Biochemist: The target is a bacterial mRNA interferase toxin of the RelE/StbE family, from a type II toxin-antitoxin system: MKISWTEAAISHVRAAYDYVAADNPAAAEEVLRRIFSAAEFLVQHPNLGRTERVEGTRELVITGTPFIVAYRTRGGGIEILAVLRGARKWPADL

The starting design is a 63-residue minibinder: SEEKKQKFVEAMRELYKDDPEFQKAFEKALNEFKDVSDIIKYFKKYHPKYIIDMLEIHNKFFN

Predicted starting complex, target first:
Amino acid sequence: MKISWTEAAISHVRAAYDYVAADNPAAAEEVLRRIFSAAEFLVQHPNLGRTERVEGTRELVITGTPFIVAYRTRGGGIEILAVLRGARKWPADL
Amino acid sequence: SEEKKQKFVEAMRELYKDDPEFQKAFEKALNEFKDVSDIIKYFKKYHPKYIIDMLEIHNKFFN
């Protein structure tokens, strides 16, 4: 099973890294490890994330971080669509 | 393709030309692995601080 990252998702990971690294570079590396571990876990368990408020996508909270990964299944793989802080901003007008 | 691999390799070498830790790890990975996917997997596991740029450059030439 294959994993790909949209340009938006890569930009979100970079922003997440930069945000954490401003205070603690070692913590930022740990956040990266957790993000990539969650993505690898989704390859093995593609239906683990919840079908929340965006149709056609699933969301998984990344344990030990304030971040959520949004993704979809496609063909034989997983496409990572976004990595965002907290679900509250995600569906702001509900 | 071998052309896309070479563009990826050249871009990564240039981006981190002044980083001896990167150069050592990357040249080792190039010697050990033929496929870019295996190089990325190695860096995800052992050298995660470089992986964001590596994925971005990979997307540029392979997607």
């Amino acid at each position: 099973m294959k994993i790909s990252w949209t340009e938006a998702a890569i930009s979100h990971v970079r922003a997440a890294y930069d945000y954490v690294a401003a205070d603690n570079p070692a913590a930022a590396e740990e956040v990266l490890r957790r993000i990539f571990s969650a993505a690898e876990f989704l390859v093995q368990h593609p239906n683990l994330g919840r079908t929340e408020r965006v149709e056609g996508t699933r969301e998984l909270v990344i344990t030990g971080t304030p971040f959520i990964v949004a993704y979809r299944t496609r063909g034989g793989g997983i496409e990572i669509l976004a990595v965002l802080r907290g679900a509250r901003k995600w569906p702001a007008d509900l | 393709s071998e052309e896309k691999k070479q563009k990826f390799v050249e871009a990564m070498r240039e981006l981190y030309k002044d980083d001896p830790e990167f150069q050592k790890a990357f040249e080792k990975a190039l010697n050990e692995f033929k496929d870019v996917s295996d190089i990325i997997k190695y860096f995800k596991k052992y050298h995660p601080k470089y992986i964001i740029d590596m994925l971005e450059i990979h997307n540029k030439f392979f997607n």

What does the site look like?

Structural biologist: It is mostly helical. The target's helices supply hydrophobic and aromatic I10, V13, Y17, L32 and F36, among charged E7, R14, E29, R33 and E40. Strand residues K2 and W5 and loop residue T6 complete it. All structures and binding effects here are computed, not measured.

Biochemist: What does K44M do, in the binder's third helix?

Structural biologist: K44 has no contacts to describe, because the starting design cannot be placed reliably on the target. With the mutation, predicted binding is much stronger, and this becomes the template, the best design so far and the basis for further mutations. M44 rests against target F36, whose ring probably suits a flexible nonpolar chain better than a charged one.

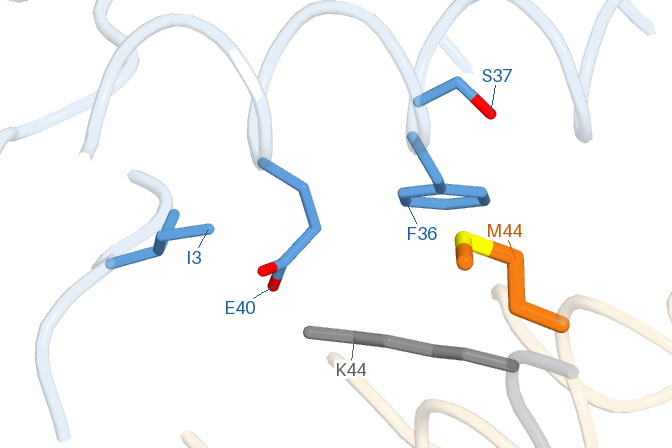
K44M, with the old side chain gray, the new one orange, and target I3, F36, S37 and E40 blue. Dashes in these pictures mark polar contacts in a single prediction; the description keeps to bonds found in a majority of the models.

Biochemist: In helix 4, I51 also touches target F36. What about I51T?

Structural biologist: A large predicted gain, so it joins the template. T51 keeps the F36 contact, while binder P48 now meets target L32 and F36, and M44 reaches target E40. The smaller side chain may let its neighbors settle closer.

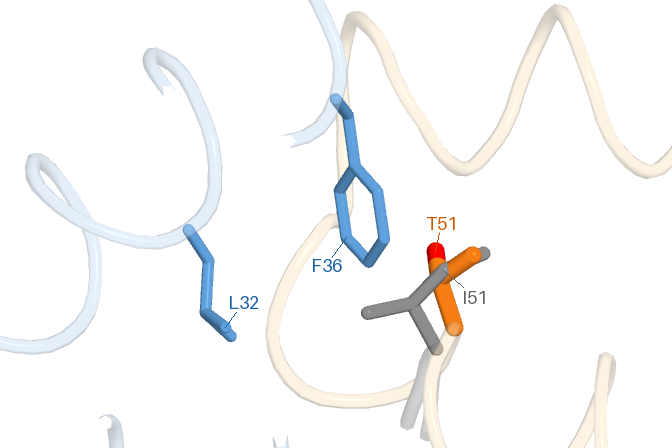
I51T beside target L32 and F36.

Biochemist: And I57Y, farther along that helix?

Structural biologist: I57 has no lasting contact with the target, and the mutation is predicted to be neutral. Tyrosine finds no partner either, so the template keeps isoleucine.

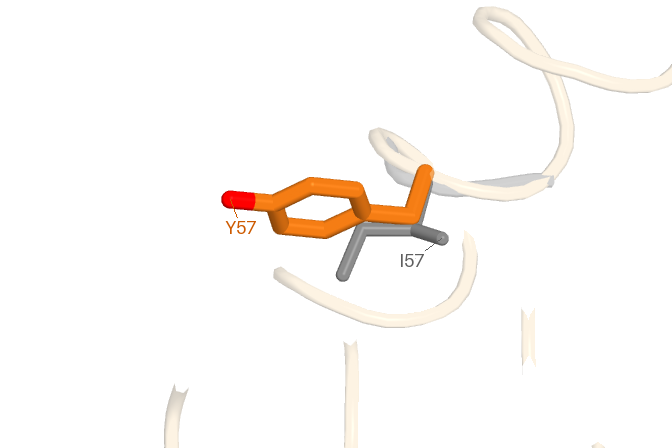
I57Y, with no target residue close enough to draw.

Biochemist: What happens with Y46A, D53A and L55A together?

Structural biologist: Y46, in helix 3, grazes target R33. In helix 4, D53 forms a salt bridge with target R14, and L55 lies against target W5, I10 and F36. Predicted binding is far weaker, and the binder no longer has a dependable placement. Losing both a charge pair and hydrophobic packing could explain that, but no single mutation can be blamed.

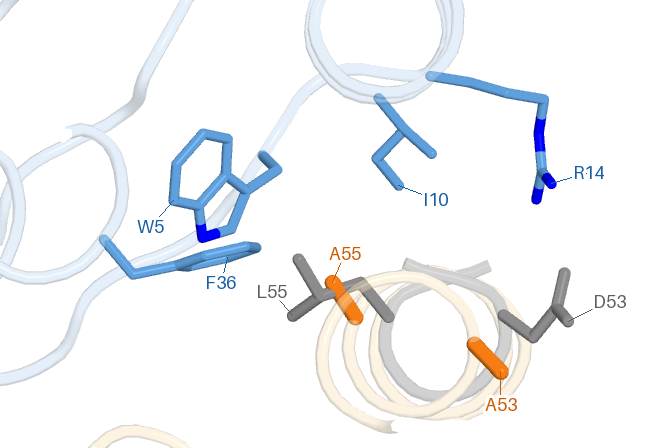
L55A and D53A with target W5, I10, R14 and F36.

Biochemist: How does A11S fare, in helix 1?

Structural biologist: A11 is off the interface, and predicted binding is essentially unchanged. Serine's hydroxyl picks up nothing on the target, and the mutation is not kept.

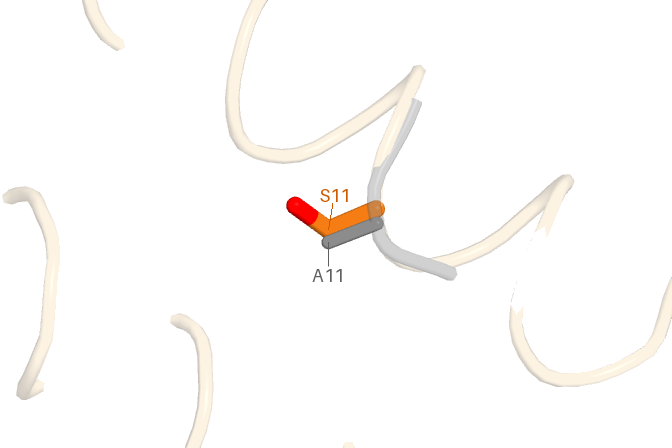
A11S, with no target residue in drawing range.

Biochemist: And E10D, next door in the binder?

Structural biologist: E10 has no regular target partner. This design performs like the template in silico and does not replace it. The shorter aspartate keeps the charge and likewise stays out of contact.

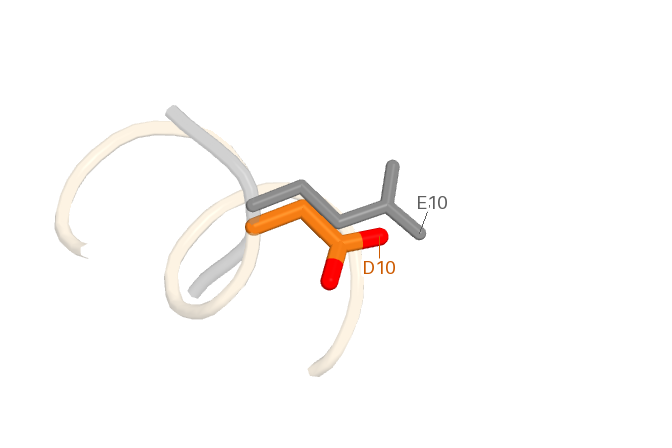
Binder mutation E10D, with no target residue near enough to show.

Biochemist: Back to L55, against target W5, I10 and F36. What does L55V do?

Structural biologist: It brings a large predicted loss. V55 still touches W5 and I10 but misses F36. Binder E56 gains contact with target I10, while P48 loses target E29 and N59 loses its hydrogen bond to target E7. The short, beta-branched valine seems a poor match for the space leucine fills.

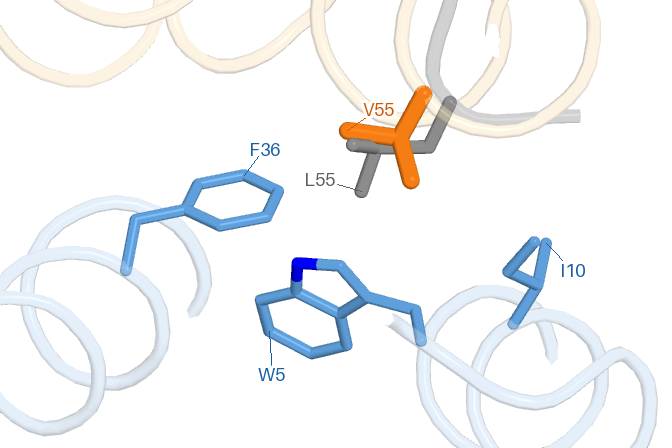
L55V among target W5, I10 and F36.

Biochemist: What about P48L, early in helix 4?

Structural biologist: P48 nestles against target E29, L32, R33 and F36. The mutation is predicted to be strongly deleterious. Leucine retains only R33 and F36, and binder M44 and N59 lose their contacts with target E40 and E7, respectively. A like-charge approach between binder E56 and target E7 also disappears, without rescuing the design. Proline's compact, rigid ring probably seats this end of the helix.

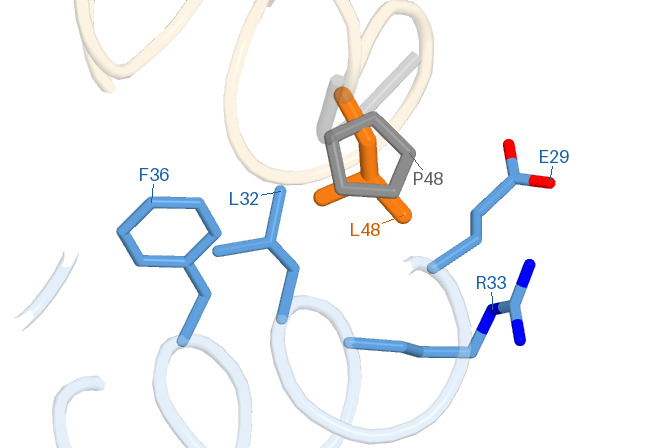
P48L facing target E29, L32, R33 and F36.

Biochemist: Suppose the leucine on target W5, I10 and F36 becomes methionine, L55M?

Structural biologist: That design underperforms the template by a wide margin in silico. M55 touches the same residues, so its partners alone don't explain the result. Elsewhere, M44 loses target E40, and binder E56 leaves target E7 and meets I10. Taken with valine, this suggests that leucine's particular shape matters beyond its hydrophobicity.

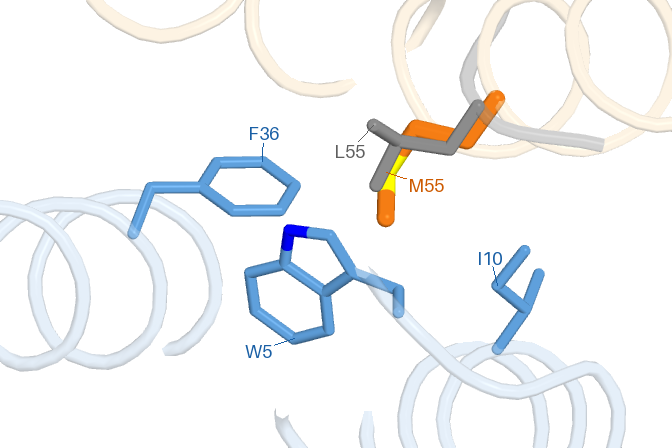
L55M among target W5, I10 and F36.

Biochemist: The template's M44 contacts target F36 and E40. How does M44Q compare?

Structural biologist: It is predicted to be neutral, and methionine stays. Q44 holds F36 without E40, so the E40 contact looks dispensable. Glutamine is polar, but resembles methionine in being long, flexible and uncharged, which may be enough.

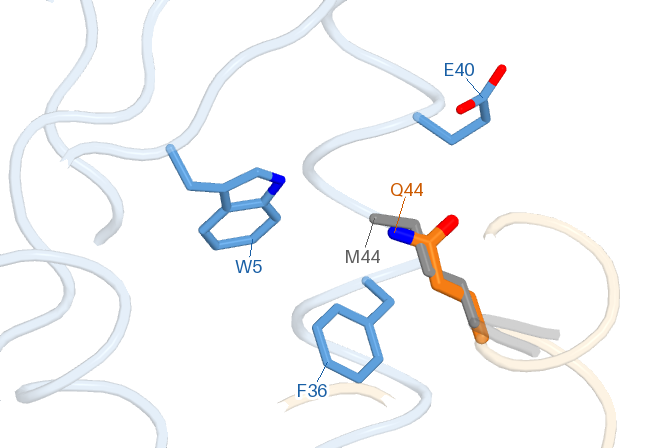
M44Q near target W5, F36 and E40.

Biochemist: And M44V, starting from those same contacts?

Structural biologist: Predicted binding is much weaker. V44 touches F36 but not E40, and binder P48 loses target L32 and F36. A new salt bridge from binder K41 to target E40 does not compensate. Branching close to the backbone may disturb how the neighboring proline sits.

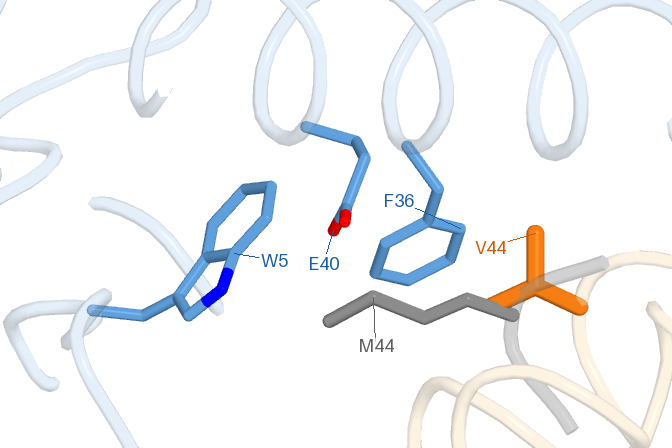
M44V near target W5, F36 and E40.

Biochemist: What comes of combining P20K, S37D and T51V?

Structural biologist: Binder P20, in helix 2, and S37, in helix 3, have no persistent target contacts, while T51 leans on target F36. The combination is predicted to be beneficial and becomes the template. D37 forms a salt bridge with target K2, V51 keeps F36, and K20 stays off the interface, although M44 loses target E40 and L55 loses F36. The new charge pair may help, as may a nonpolar valine against the ring, but their effects aren't separated.

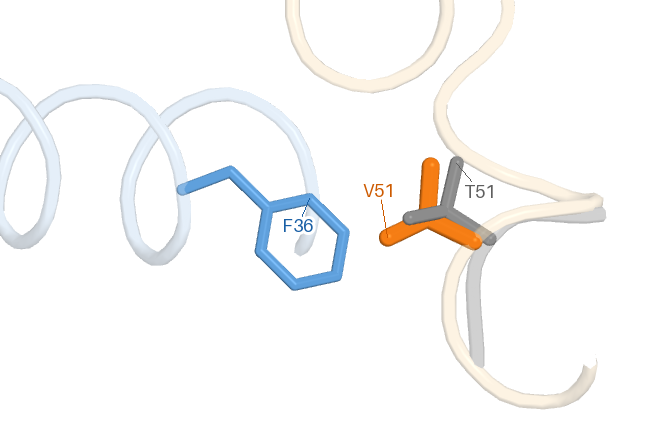
T51V beside target F36.

Biochemist: From there, what about D37T, K49Y and V51A?

Structural biologist: D37 pairs with target K2, K49 in helix 4 only brushes target E29 and L32, and V51 touches F36. There is no clear predicted gain or loss, so the template stands. T37 gives up the salt bridge, Y49 lies against target Y17, A51 keeps F36, and binder L55 regains F36. New packing might offset the lost charge pair, or each change might matter little.

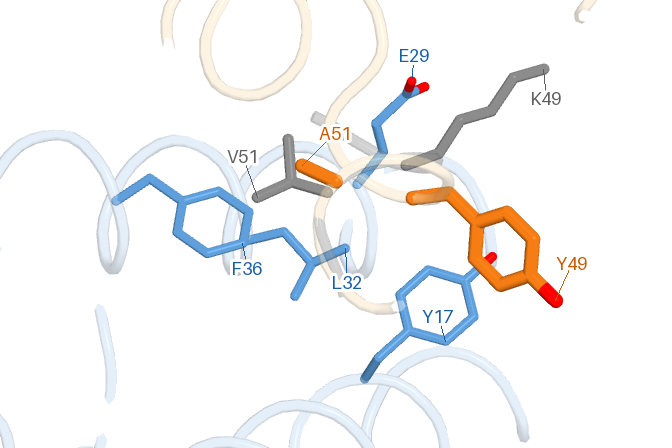
K49Y and V51A with target Y17, E29, L32 and F36.

Biochemist: What does Y16K do, in helix 1?

Structural biologist: Y16 does not engage the target, and predicted binding stays about level. Lysine makes no lasting contact either. Binder E56 picks up target I10 to no evident benefit, and the template keeps tyrosine.

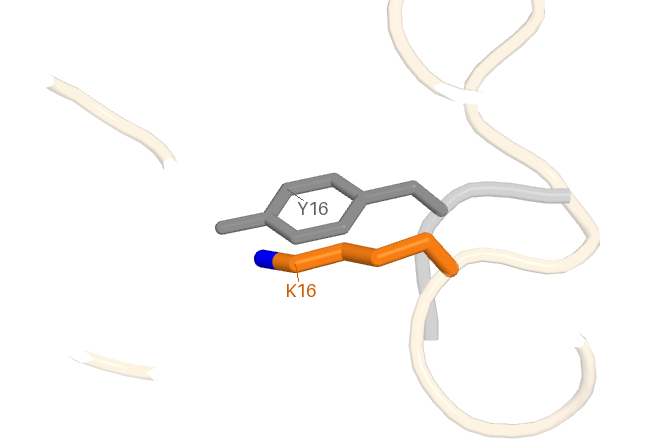
Y16K, with no target residue close enough to appear.

Biochemist: And D37M, at the aspartate paired with target K2?

Structural biologist: The predicted loss is large. M37 merely skims target I3, and the salt bridge is gone. Binder M44 gains target L32 and R33, P48 loses F36, and N59 trades its hydrogen bond to the target's W5 backbone for contact with I10. Since the design containing T37 tolerates losing the bridge, the trouble may include a wider shift caused by methionine's bulk.

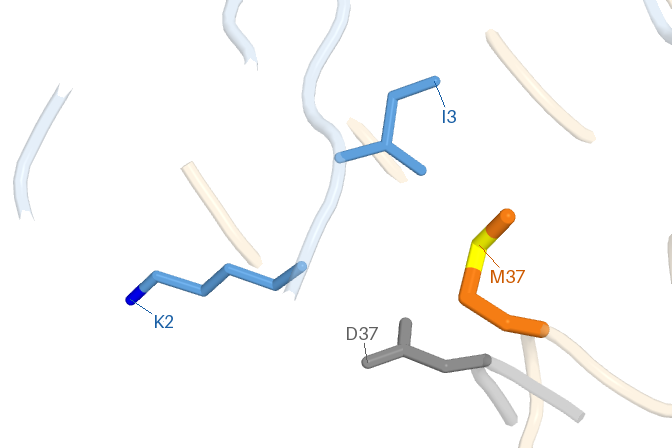
D37M near target K2 and I3.

Biochemist: How about Q23M, in helix 2?

Structural biologist: Q23 sits outside the interface, and the design roughly ties with the template in silico. Methionine finds no target surface to cover, and it is not carried forward.

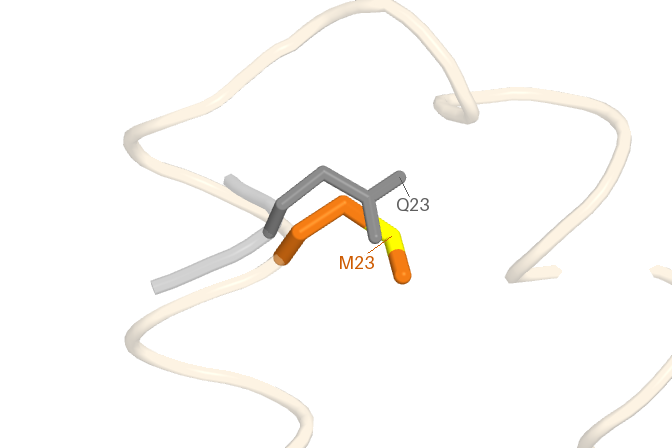
Q23M, with no target residue within drawing distance.

Biochemist: P48 still meets target E29, L32, R33 and F36. What does P48N do?

Structural biologist: Predicted binding is weaker. Asparagine keeps only F36. As with leucine, the replacement touches less of the target helix, which again suggests a close fit for the proline ring.

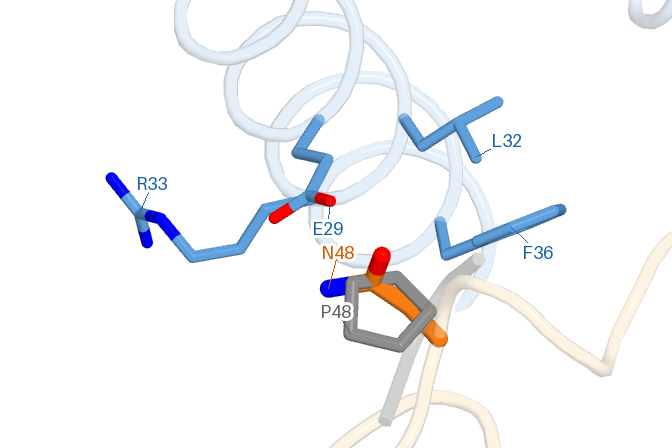
P48N facing target E29, L32, R33 and F36.

Biochemist: And M44N, P48K and D53Y together?

Structural biologist: In this template, M44 contacts target W5 and F36, P48 covers that same helical patch, and D53 pairs with target R14. The design badly underperforms in silico, and no trustworthy bound arrangement emerges. Replacing proline is a plausible cause, given the other mutations there, but shortening residue 44 and removing the charge at 53 could also contribute.

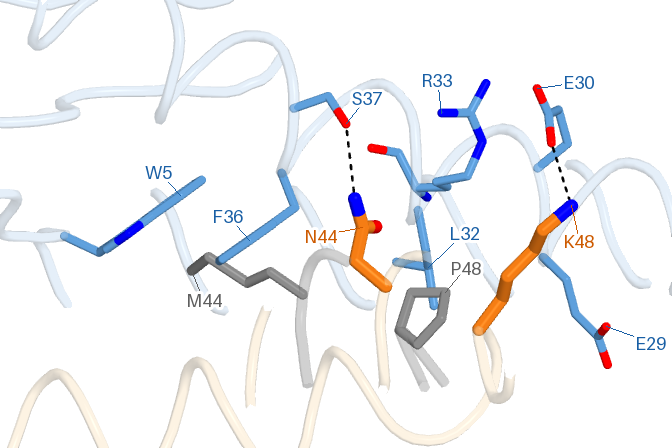
P48K and M44N with target W5, E29, E30, L32, R33, F36 and S37.

Biochemist: Which design comes out best overall?

Structural biologist: The one carrying P20K, S37D, K44M and I51V, with position 51 reached by way of threonine. Its predicted binding is far stronger than the starting design's, and its interface is modelled with confidence.

Its sequence is: SEEKKQKFVEAMRELYKDDKEFQKAFEKALNEFKDVDDIIKYFMKYHPKYVIDMLEIHNKFFN

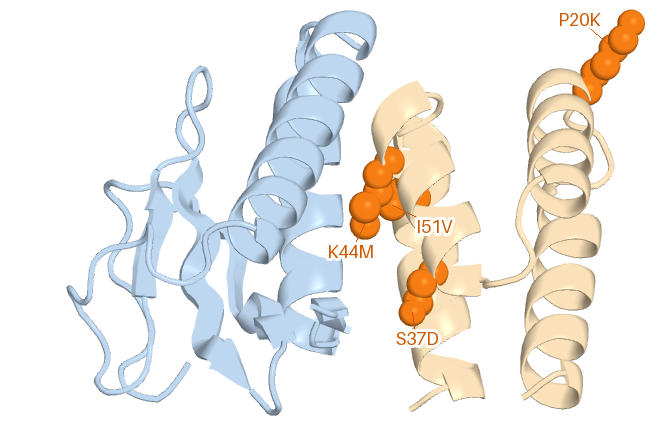
The final complex, with the target pale blue, the binder pale orange, and side chains that differ from the start as orange spheres.

Biochemist: So what does this target want from a binder?

Structural biologist: The predictions favor closely fitted packing from helices 3 and 4, centered on target F36. That means a long, uncharged side chain at binder position 44, methionine or glutamine, and proline at 48. Position 51 appears to prefer something smaller than isoleucine: threonine, or valine or alanine, which appear only alongside other mutations. Leucine is favored at 55, against target W5 and I10. Binder I52 covers target V13, R14 and L32, though it is never varied.

Around that core, the best design pairs acidic side chains with the target's basic ones, D37 with K2 and both D53 and E56 with R14, while binder N59 hydrogen-bonds to the backbone of target W5. The separate value of each is uncertain.

The predictions argue against lysine or valine at 44, methionine at 37, and replacing P48 or L55, even with another hydrophobic residue. Single mutations away from the interface make little difference to predicted binding.